Client: The target is a transposase Tnp1/En/Spm-like domain-containing protein from Colocasia esculenta, and the site is a patch of strands and loops. The binder is a 91-residue minibinder.

Target: MASKECSSSMDPNVVSGTRNNKMTGKKVKLMYLENEQVAEGIVMSIDPKKIVMGRPIGHVYCEVSINYANKPDAPLFVKDDHRFRIKDAIGSHILWIRDYVLVDEAKRSLFSG

Starting design: SPLRGLTEEHKVDLEKILYEVAEAFLDAREEIRARFGGGEAERLIEAAKERAARSLERKIRAYFRKKGLEGIADEAAVIRYYMRRLRRIIQ

Here is the predicted structure of the unmutated complex.
Amino acid sequence: MASKECSSSMDPNVVSGTRNNKMTGKKVKLMYLENEQVAEGIVMSIDPKKIVMGRPIGHVYCEVSINYANKPDAPLFVKDDHRFRIKDAIGSHILWIRDYVLVDEAKRSLFSG
Amino acid sequence: SPLRGLTEEHKVDLEKILYEVAEAFLDAREEIRARFGGGEAERLIEAAKERAARSLERKIRAYFRKKGLEGIADEAAVIRYYMRRLRRIIQ
Repeated sequence: MASKECSSSMDPNVVSGTRNNKMTGKKVKLMYLENEQVAEGIVMSIDPKKIVMGRPIGHVYCEVSINYANKPDAPLFVKDDHRFRIKDAIGSHILWIRDYVLVDEAKRSLFSG
Repeated sequence: SPLRGLTEEHKVDLEKILYEVAEAFLDAREEIRARFGGGEAERLIEAAKERAARSLERKIRAYFRKKGLEGIADEAAVIRYYMRRLRRIIQ
């Protein structure tokens, strides 16, 4: 039975930076249900252990910075005491569901071969 | 549509429930893999999948009662829809 050392011997780059560094720092579109774009921003982190909005990013969210609101009234997936809609989060960092974060598709499709 | 009768707010809330349950499973799987190997890890991961499925169903049923959706949407169809999505996420 494997008992431990995994917690101390895990490569942090495998968990946080290296595996998903293609997202960090990238300009992105924040999508919503029905493929509706609600905002634009930058991926700040995908580190599962980083605390954002009072909780860890985890495996299904990422931290994004919002620069522009296409739909300012769209409700956030993760809310806190002061931020309930996209407009409340402009210029700040929030959690967004990774599956709804899109890197600029046209440019990224040309790269990602 | 399995989601007929639901508003956008309902669908967002249910999406959040789905990803909350998925996150809990992914945390559990990581912990299991860190502590167990081989067939024992696989058995424990399968048990965790079953717990995630039960948790999702329970949370959706509770959401339906909280929002009074029983006469508005098909609870069983909604559960089946989100269960299929959960299974894809946690494969």

How do they meet?

Consultant: All structures and binding effects here are computed, not measured. The binder's first helix lies across the site. Its Glu8, Lys11, Val12, Glu15 and Lys16 cover the area around target Tyr32, Leu33 and Phe77. Binder Tyr19 sits mid-interface, and Glu23, Leu26, Asp27 and Glu30 follow the loop carrying target His59.

Client: What does Tyr19His do to the binder?

Consultant: It is predicted to be severely damaging. Tyrosine rests against target Val60, Ile97 and Asp99 and hydrogen-bonds to Asp99, while histidine leaves no reliable binding pose. The smaller ring probably cannot both cover the nonpolar patch and reach the aspartate.

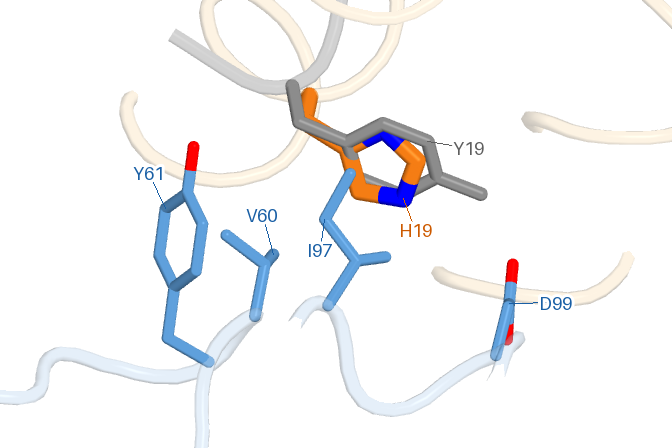
Tyr19His, with the old side chain gray, the new one orange, and target Val60, Tyr61, Ile97 and Asp99 blue. Each close-up shows one of several predicted models, with close polar atoms joined by dashes; a bond that most other predictions lack is treated as absent in the text.

Client: And Arg35Lys, farther along that helix?

Consultant: The mutation is predicted to be tolerated, without benefit. Neither side chain makes lasting contact with the target, and the starting design stays.

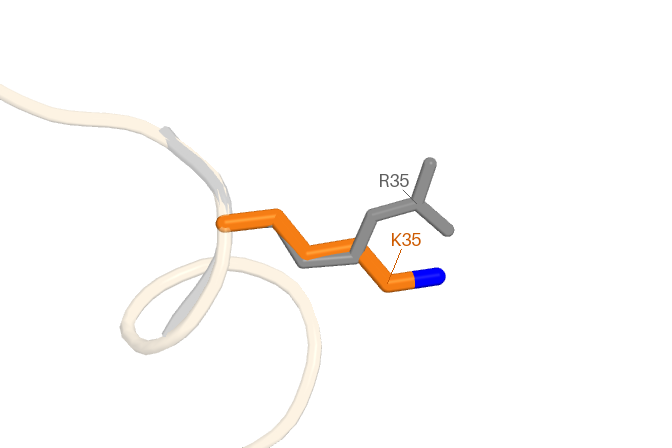
Arg35Lys, with the old binder overlaid on the new pose and no target residue near enough to draw.

Client: How about Glu9Arg with Ala22Arg?

Consultant: This variant underperforms badly in silico. Arg9 brings positive charge near target Lys79, while Arg22 only grazes target His59 and Val60, much as alanine grazes Val60. The binder shifts, and its Glu23 loses its packing against His59. Repulsion or added bulk could be responsible, but the two mutations cannot be separated.

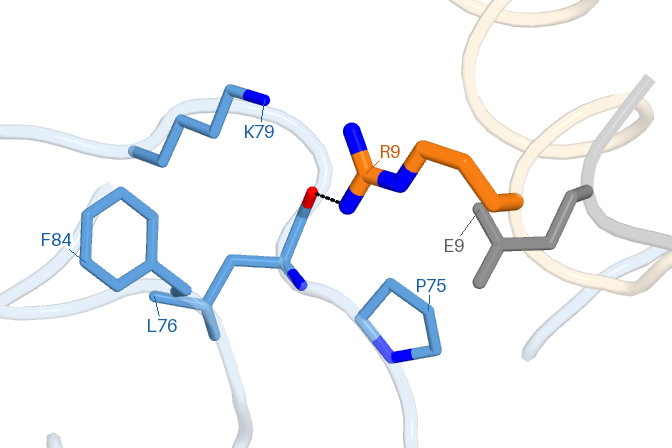
Glu9Arg beside target Pro75, Leu76, Lys79 and Phe84.

Client: What happens with Tyr19Lys?

Consultant: It is predicted to bind far more weakly. Tyrosine's contacts with target Val60, Ile97 and Asp99 give way to an uncertain placement of the binder. Lysine could in principle pair with aspartate, but charge apparently cannot replace the aromatic ring and its hydroxyl.

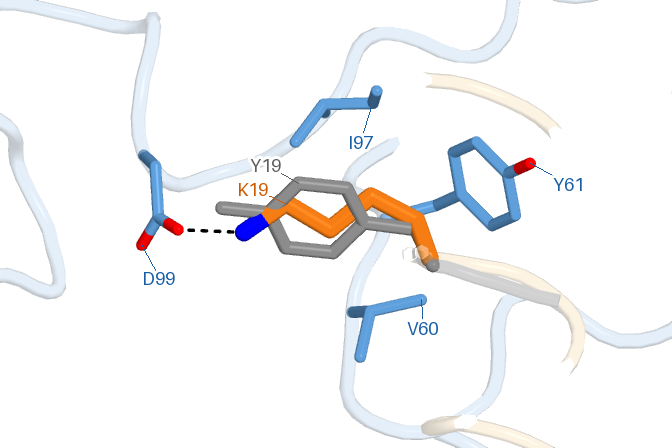
Tyr19Lys among target Val60, Tyr61, Ile97 and Asp99.

Client: And Glu30Lys?

Consultant: Predicted binding is about unchanged, so the mutation is not kept. The hydrogen bond to target His59 disappears, the pose moves, and binder Glu23 and Leu26 lose contacts with that loop. Binder Asp13 and Glu20 gain salt bridges to target Lys79 and Arg55, respectively, which may compensate.

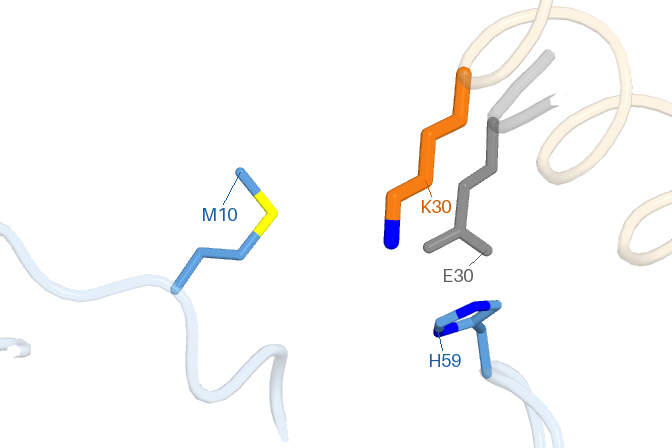
Glu30Lys with target Met10 and His59.

Client: How does Glu8Asp fare?

Consultant: It performs on a par with the start in silico. Glutamate leans against target Tyr32, near the similarly charged Glu36; aspartate just brushes target Tyr32 and Leu33. Glutamate's contact therefore seems to add little overall.

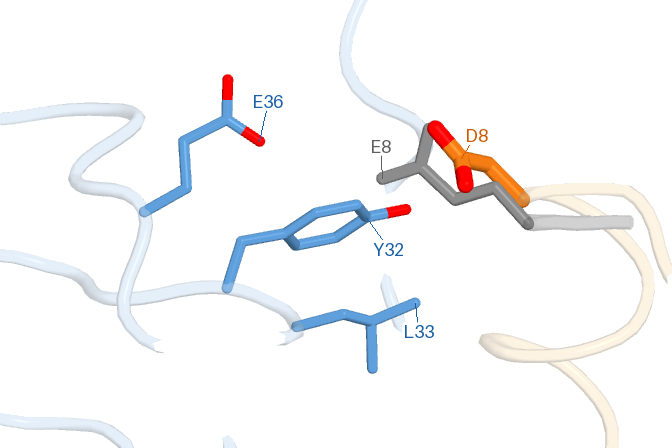
Glu8Asp near target Tyr32, Leu33 and Glu36.

Client: What about Glu23Trp plus Glu30Phe?

Consultant: The pair is predicted to be highly damaging. Glu23 hydrogen-bonds to the backbone of target His59 and Val60, and Glu30 to His59. With the aromatic replacements, no dependable pose emerges. Lost hydrogen bonds or crowding might explain this, though neither mutation can be blamed individually.

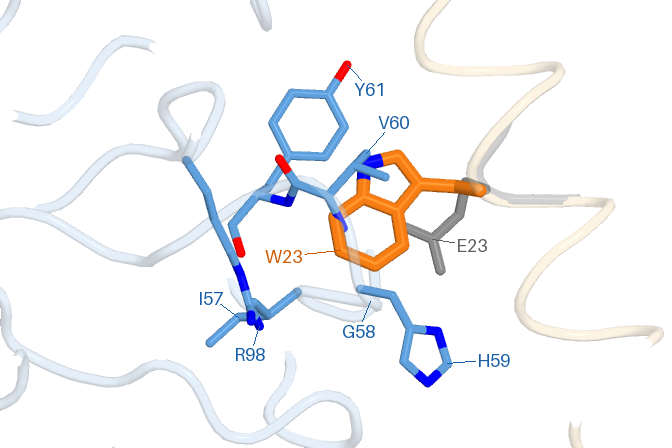
Glu23Trp, overlaid on the earlier design's pose, with target Gly58, His59, Val60 and their neighbors.

Client: And Glu23Asp?

Consultant: This variant is predicted to bind much more tightly and becomes the best design so far. Glutamate lies along target Gly58, His59 and Val60. Aspartate keeps the His59 backbone hydrogen bond and the Val60 packing, and adds a salt bridge to target Arg55. Binder Glu20 also gains bonds to target Arg55 and Tyr61, and binder Asp13 pairs with target Lys79. The shorter side chain may let the whole helix sit better.

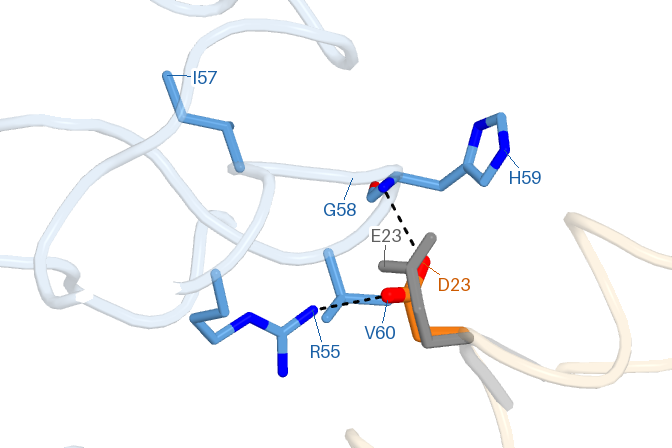
Glu23Asp with target Arg55, Ile57, Gly58, His59 and Val60.

Client: With Asp23 carried forward, what does Asp13Glu do?

Consultant: It is predicted to be tolerated but offers no gain, so Asp13 stays. Either acid forms the salt bridge with target Lys79, suggesting some freedom in length. Binder Glu8 also picks up contact with target Pro75.

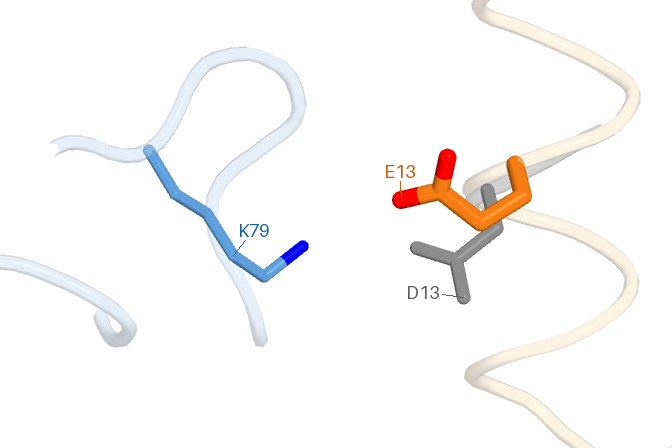
Asp13Glu beside target Lys79.

Client: And Asp23Ser?

Consultant: In silico, it underperforms the best design so far by a wide margin. Serine still touches target Val60 but loses the Arg55 salt bridge and the hydrogen bond to the His59 backbone. It is probably too short to anchor that loop.

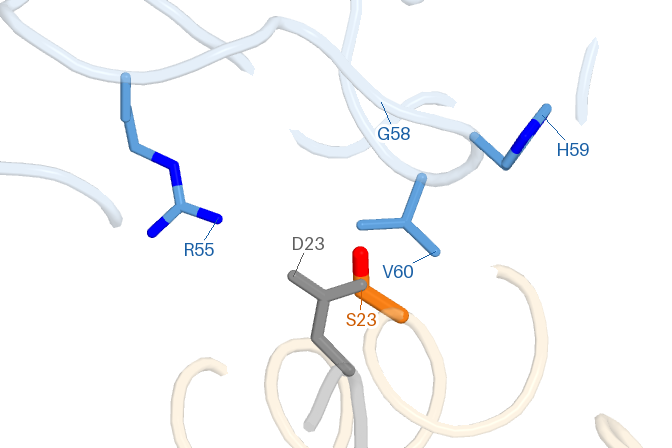
Asp23Ser with target Arg55, Gly58, His59 and Val60.

Client: What comes of Glu8Lys with Leu26Gln?

Consultant: Much weaker binding is predicted. Lys8 retains contact with target Tyr32 and turns the like-charge encounter with Glu36 into a salt bridge, while Gln26 lies against target His59 as leucine does. These contacts do not explain the loss, and either mutation could be responsible.

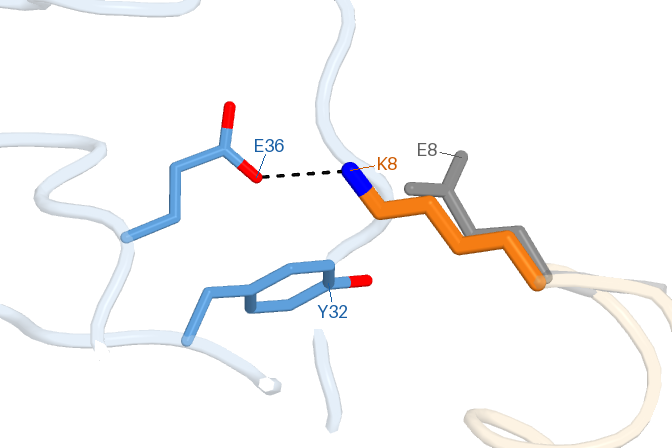
Glu8Lys near target Tyr32 and Glu36, with the old binder overlaid on the new pose.

Client: How about Glu8Leu?

Consultant: It is predicted to be advantageous, making this the best design so far. Glutamate sits by target Tyr32 and the negative Glu36, whereas leucine settles against target Pro75. A nonpolar side chain plausibly suits the proline ring, and removing the charge may help too.

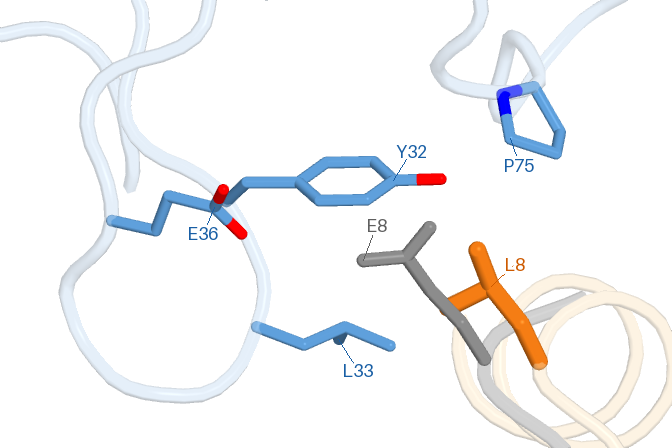
Glu8Leu among target Tyr32, Leu33, Glu36 and Pro75.

Client: Keeping Leu8, what about Val12Ala with Glu20Asp?

Consultant: This variant outperforms the best design so far in silico, and both mutations carry forward. Ala12 preserves valine's contact with target Phe77, and Asp20 preserves the salt bridge to target Arg55 and hydrogen bond to Tyr61. Binder Lys16 gains contact with Phe77. Shorter side chains may allow a closer approach, but neither earns the credit alone.

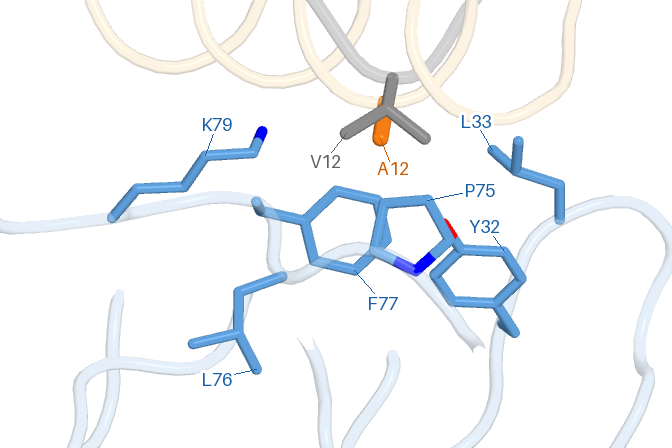
Val12Ala with target Tyr32, Leu33, Pro75, Leu76, Phe77 and Lys79.

Client: And Glu30Asn?

Consultant: It makes no appreciable difference to predicted binding and is not kept. In this design, both side chains merely skim target His59, so little seems to be at stake.

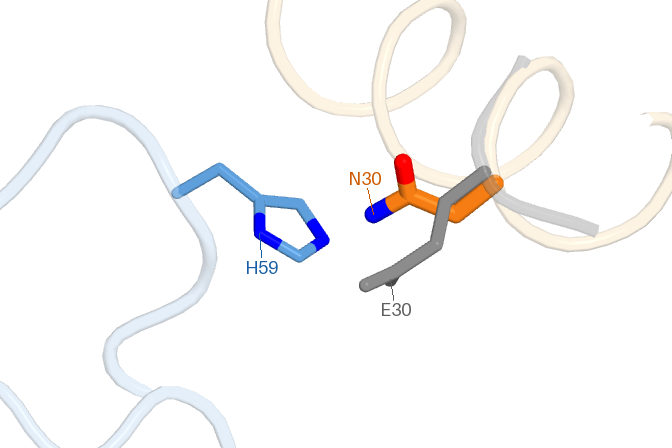
Glu30Asn beside target His59.

Client: What does Glu9Ser do?

Consultant: It is predicted to be tolerated, with no advantage, so Glu9 remains. Glutamate contacts target Pro75 and forms a salt bridge with target Arg85, while serine hardly reaches Pro75. That bridge appears dispensable, perhaps because water competes for the charges.

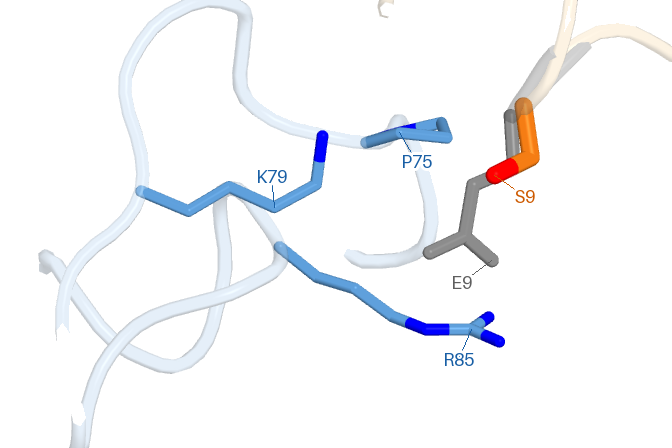
Glu9Ser near target Pro75, Lys79 and Arg85.

Client: And Asp20His together with Asp23Glu?

Consultant: The combination is predicted to bind far more weakly. His20 gives up aspartate's bonds to target Arg55 and Tyr61, leaving only a glancing contact with Arg55. Glu23 engages the target's His59 loop more extensively than aspartate does. Binder Lys11 gains a salt bridge to target Glu34, and binder Lys16 moves away from target Arg55 and Val78. Either mutation may contribute, and the result fits the earlier preference for Asp23, despite glutamate's extra contacts.

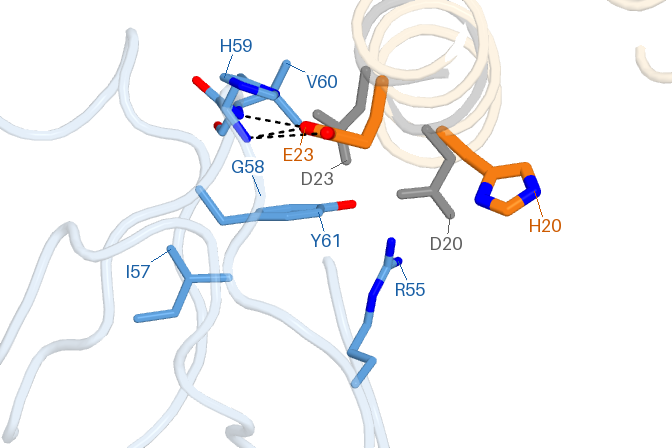
Asp20His and Asp23Glu with target Arg55, Ile57, Gly58, His59, Val60 and Tyr61.

Client: How does Glu15Lys with Tyr19Arg fare?

Consultant: It underperforms heavily in silico. Glu15 nestles against target Leu33, Phe77 and Tyr100, hydrogen-bonding to Tyr100, and Tyr19 occupies its patch by target Val60, Ile97 and Asp99. With both replaced, the binder cannot be placed reliably. Losing tyrosine could be enough, so the effect of Glu15Lys remains unknown.

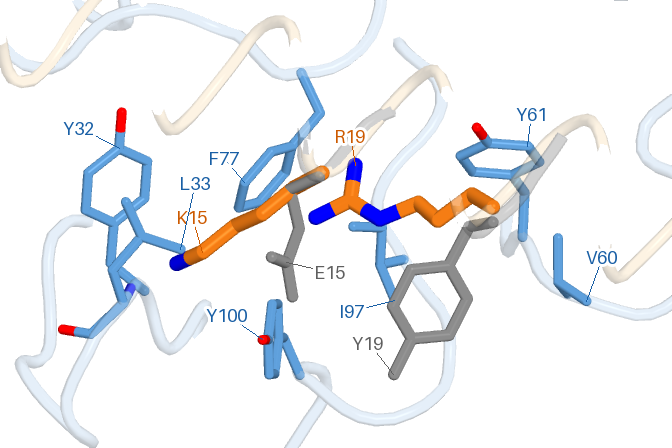
Glu15Lys and Tyr19Arg, overlaid on the earlier design's pose, with target residues including Leu33, Val60, Phe77, Ile97 and Tyr100.

Client: What about Lys16Ala?

Consultant: It roughly matches the best design so far in silico and is not adopted. Alanine still touches target Phe77 but loses Val78, and a hydrogen bond from binder Arg85, in the third helix, to target Tyr100 disappears. Removing a positive charge near target Arg55 may offset those losses.

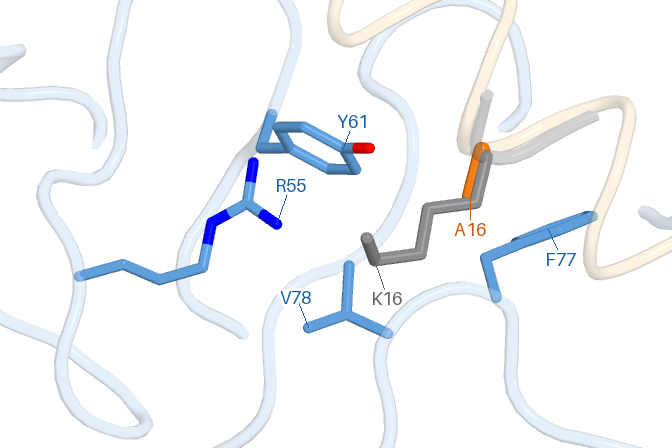
Lys16Ala among target Arg55, Tyr61, Phe77 and Val78.

Client: And Asp23Asn?

Consultant: Predicted binding holds steady, so Asp23 stays. Both side chains hydrogen-bond to the backbone of target His59 and rest against Val60. In this design it is binder Asp20 that pairs with target Arg55, so size and hydrogen bonding seem to matter more than charge at position 23.

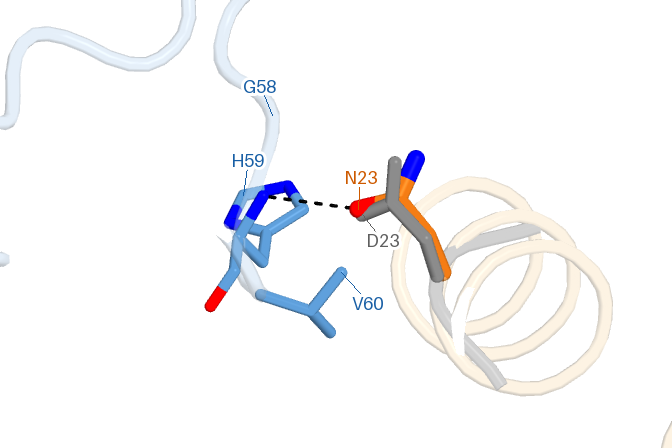
Asp23Asn with target Gly58, His59 and Val60.

Client: Which design is best overall?

Consultant: The one combining Glu8Leu, Val12Ala, Glu20Asp and Glu23Asp. It is predicted to bind far more tightly than the start, with a confidently modelled interface.

Final design: SPLRGLTLEHKADLEKILYDVADAFLDAREEIRARFGGGEAERLIEAAKERAARSLERKIRAYFRKKGLEGIADEAAVIRYYMRRLRRIIQ

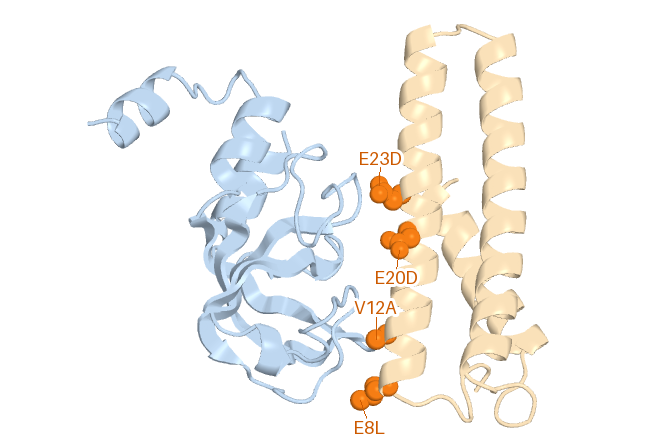
The whole final complex, with the target pale blue, the binder pale orange and the side chains that differ from the start as orange spheres.

Client: So what does this target want from a binder?

Consultant: The predictions favor a helix anchored at binder positions 19 and 23. Position 19 calls for tyrosine, which covers target Val60 and Ile97 and hydrogen-bonds to Asp99. Position 23 calls for aspartate or asparagine, sized to meet the backbone of target His59.

They also favor leucine at 8, against target Tyr32 and Pro75, and the combination of alanine at 12, by target Phe77, with aspartate at 20, by target Arg55 and Tyr61. Binder Glu15 is sensible to retain, though its contribution is not isolated. Positions 9, 13, 16, 30 and 35 each accept the single mutations described.

The predictions argue against histidine or lysine at 19 and serine or glutamate at 23. They also disfavor these pairs: Glu9Arg with Ala22Arg, Glu23Trp with Glu30Phe, Glu8Lys with Leu26Gln, Asp20His with Asp23Glu, and Glu15Lys with Tyr19Arg. On this surface, a good fit at the anchors appears to matter more than an extra salt bridge at the edge.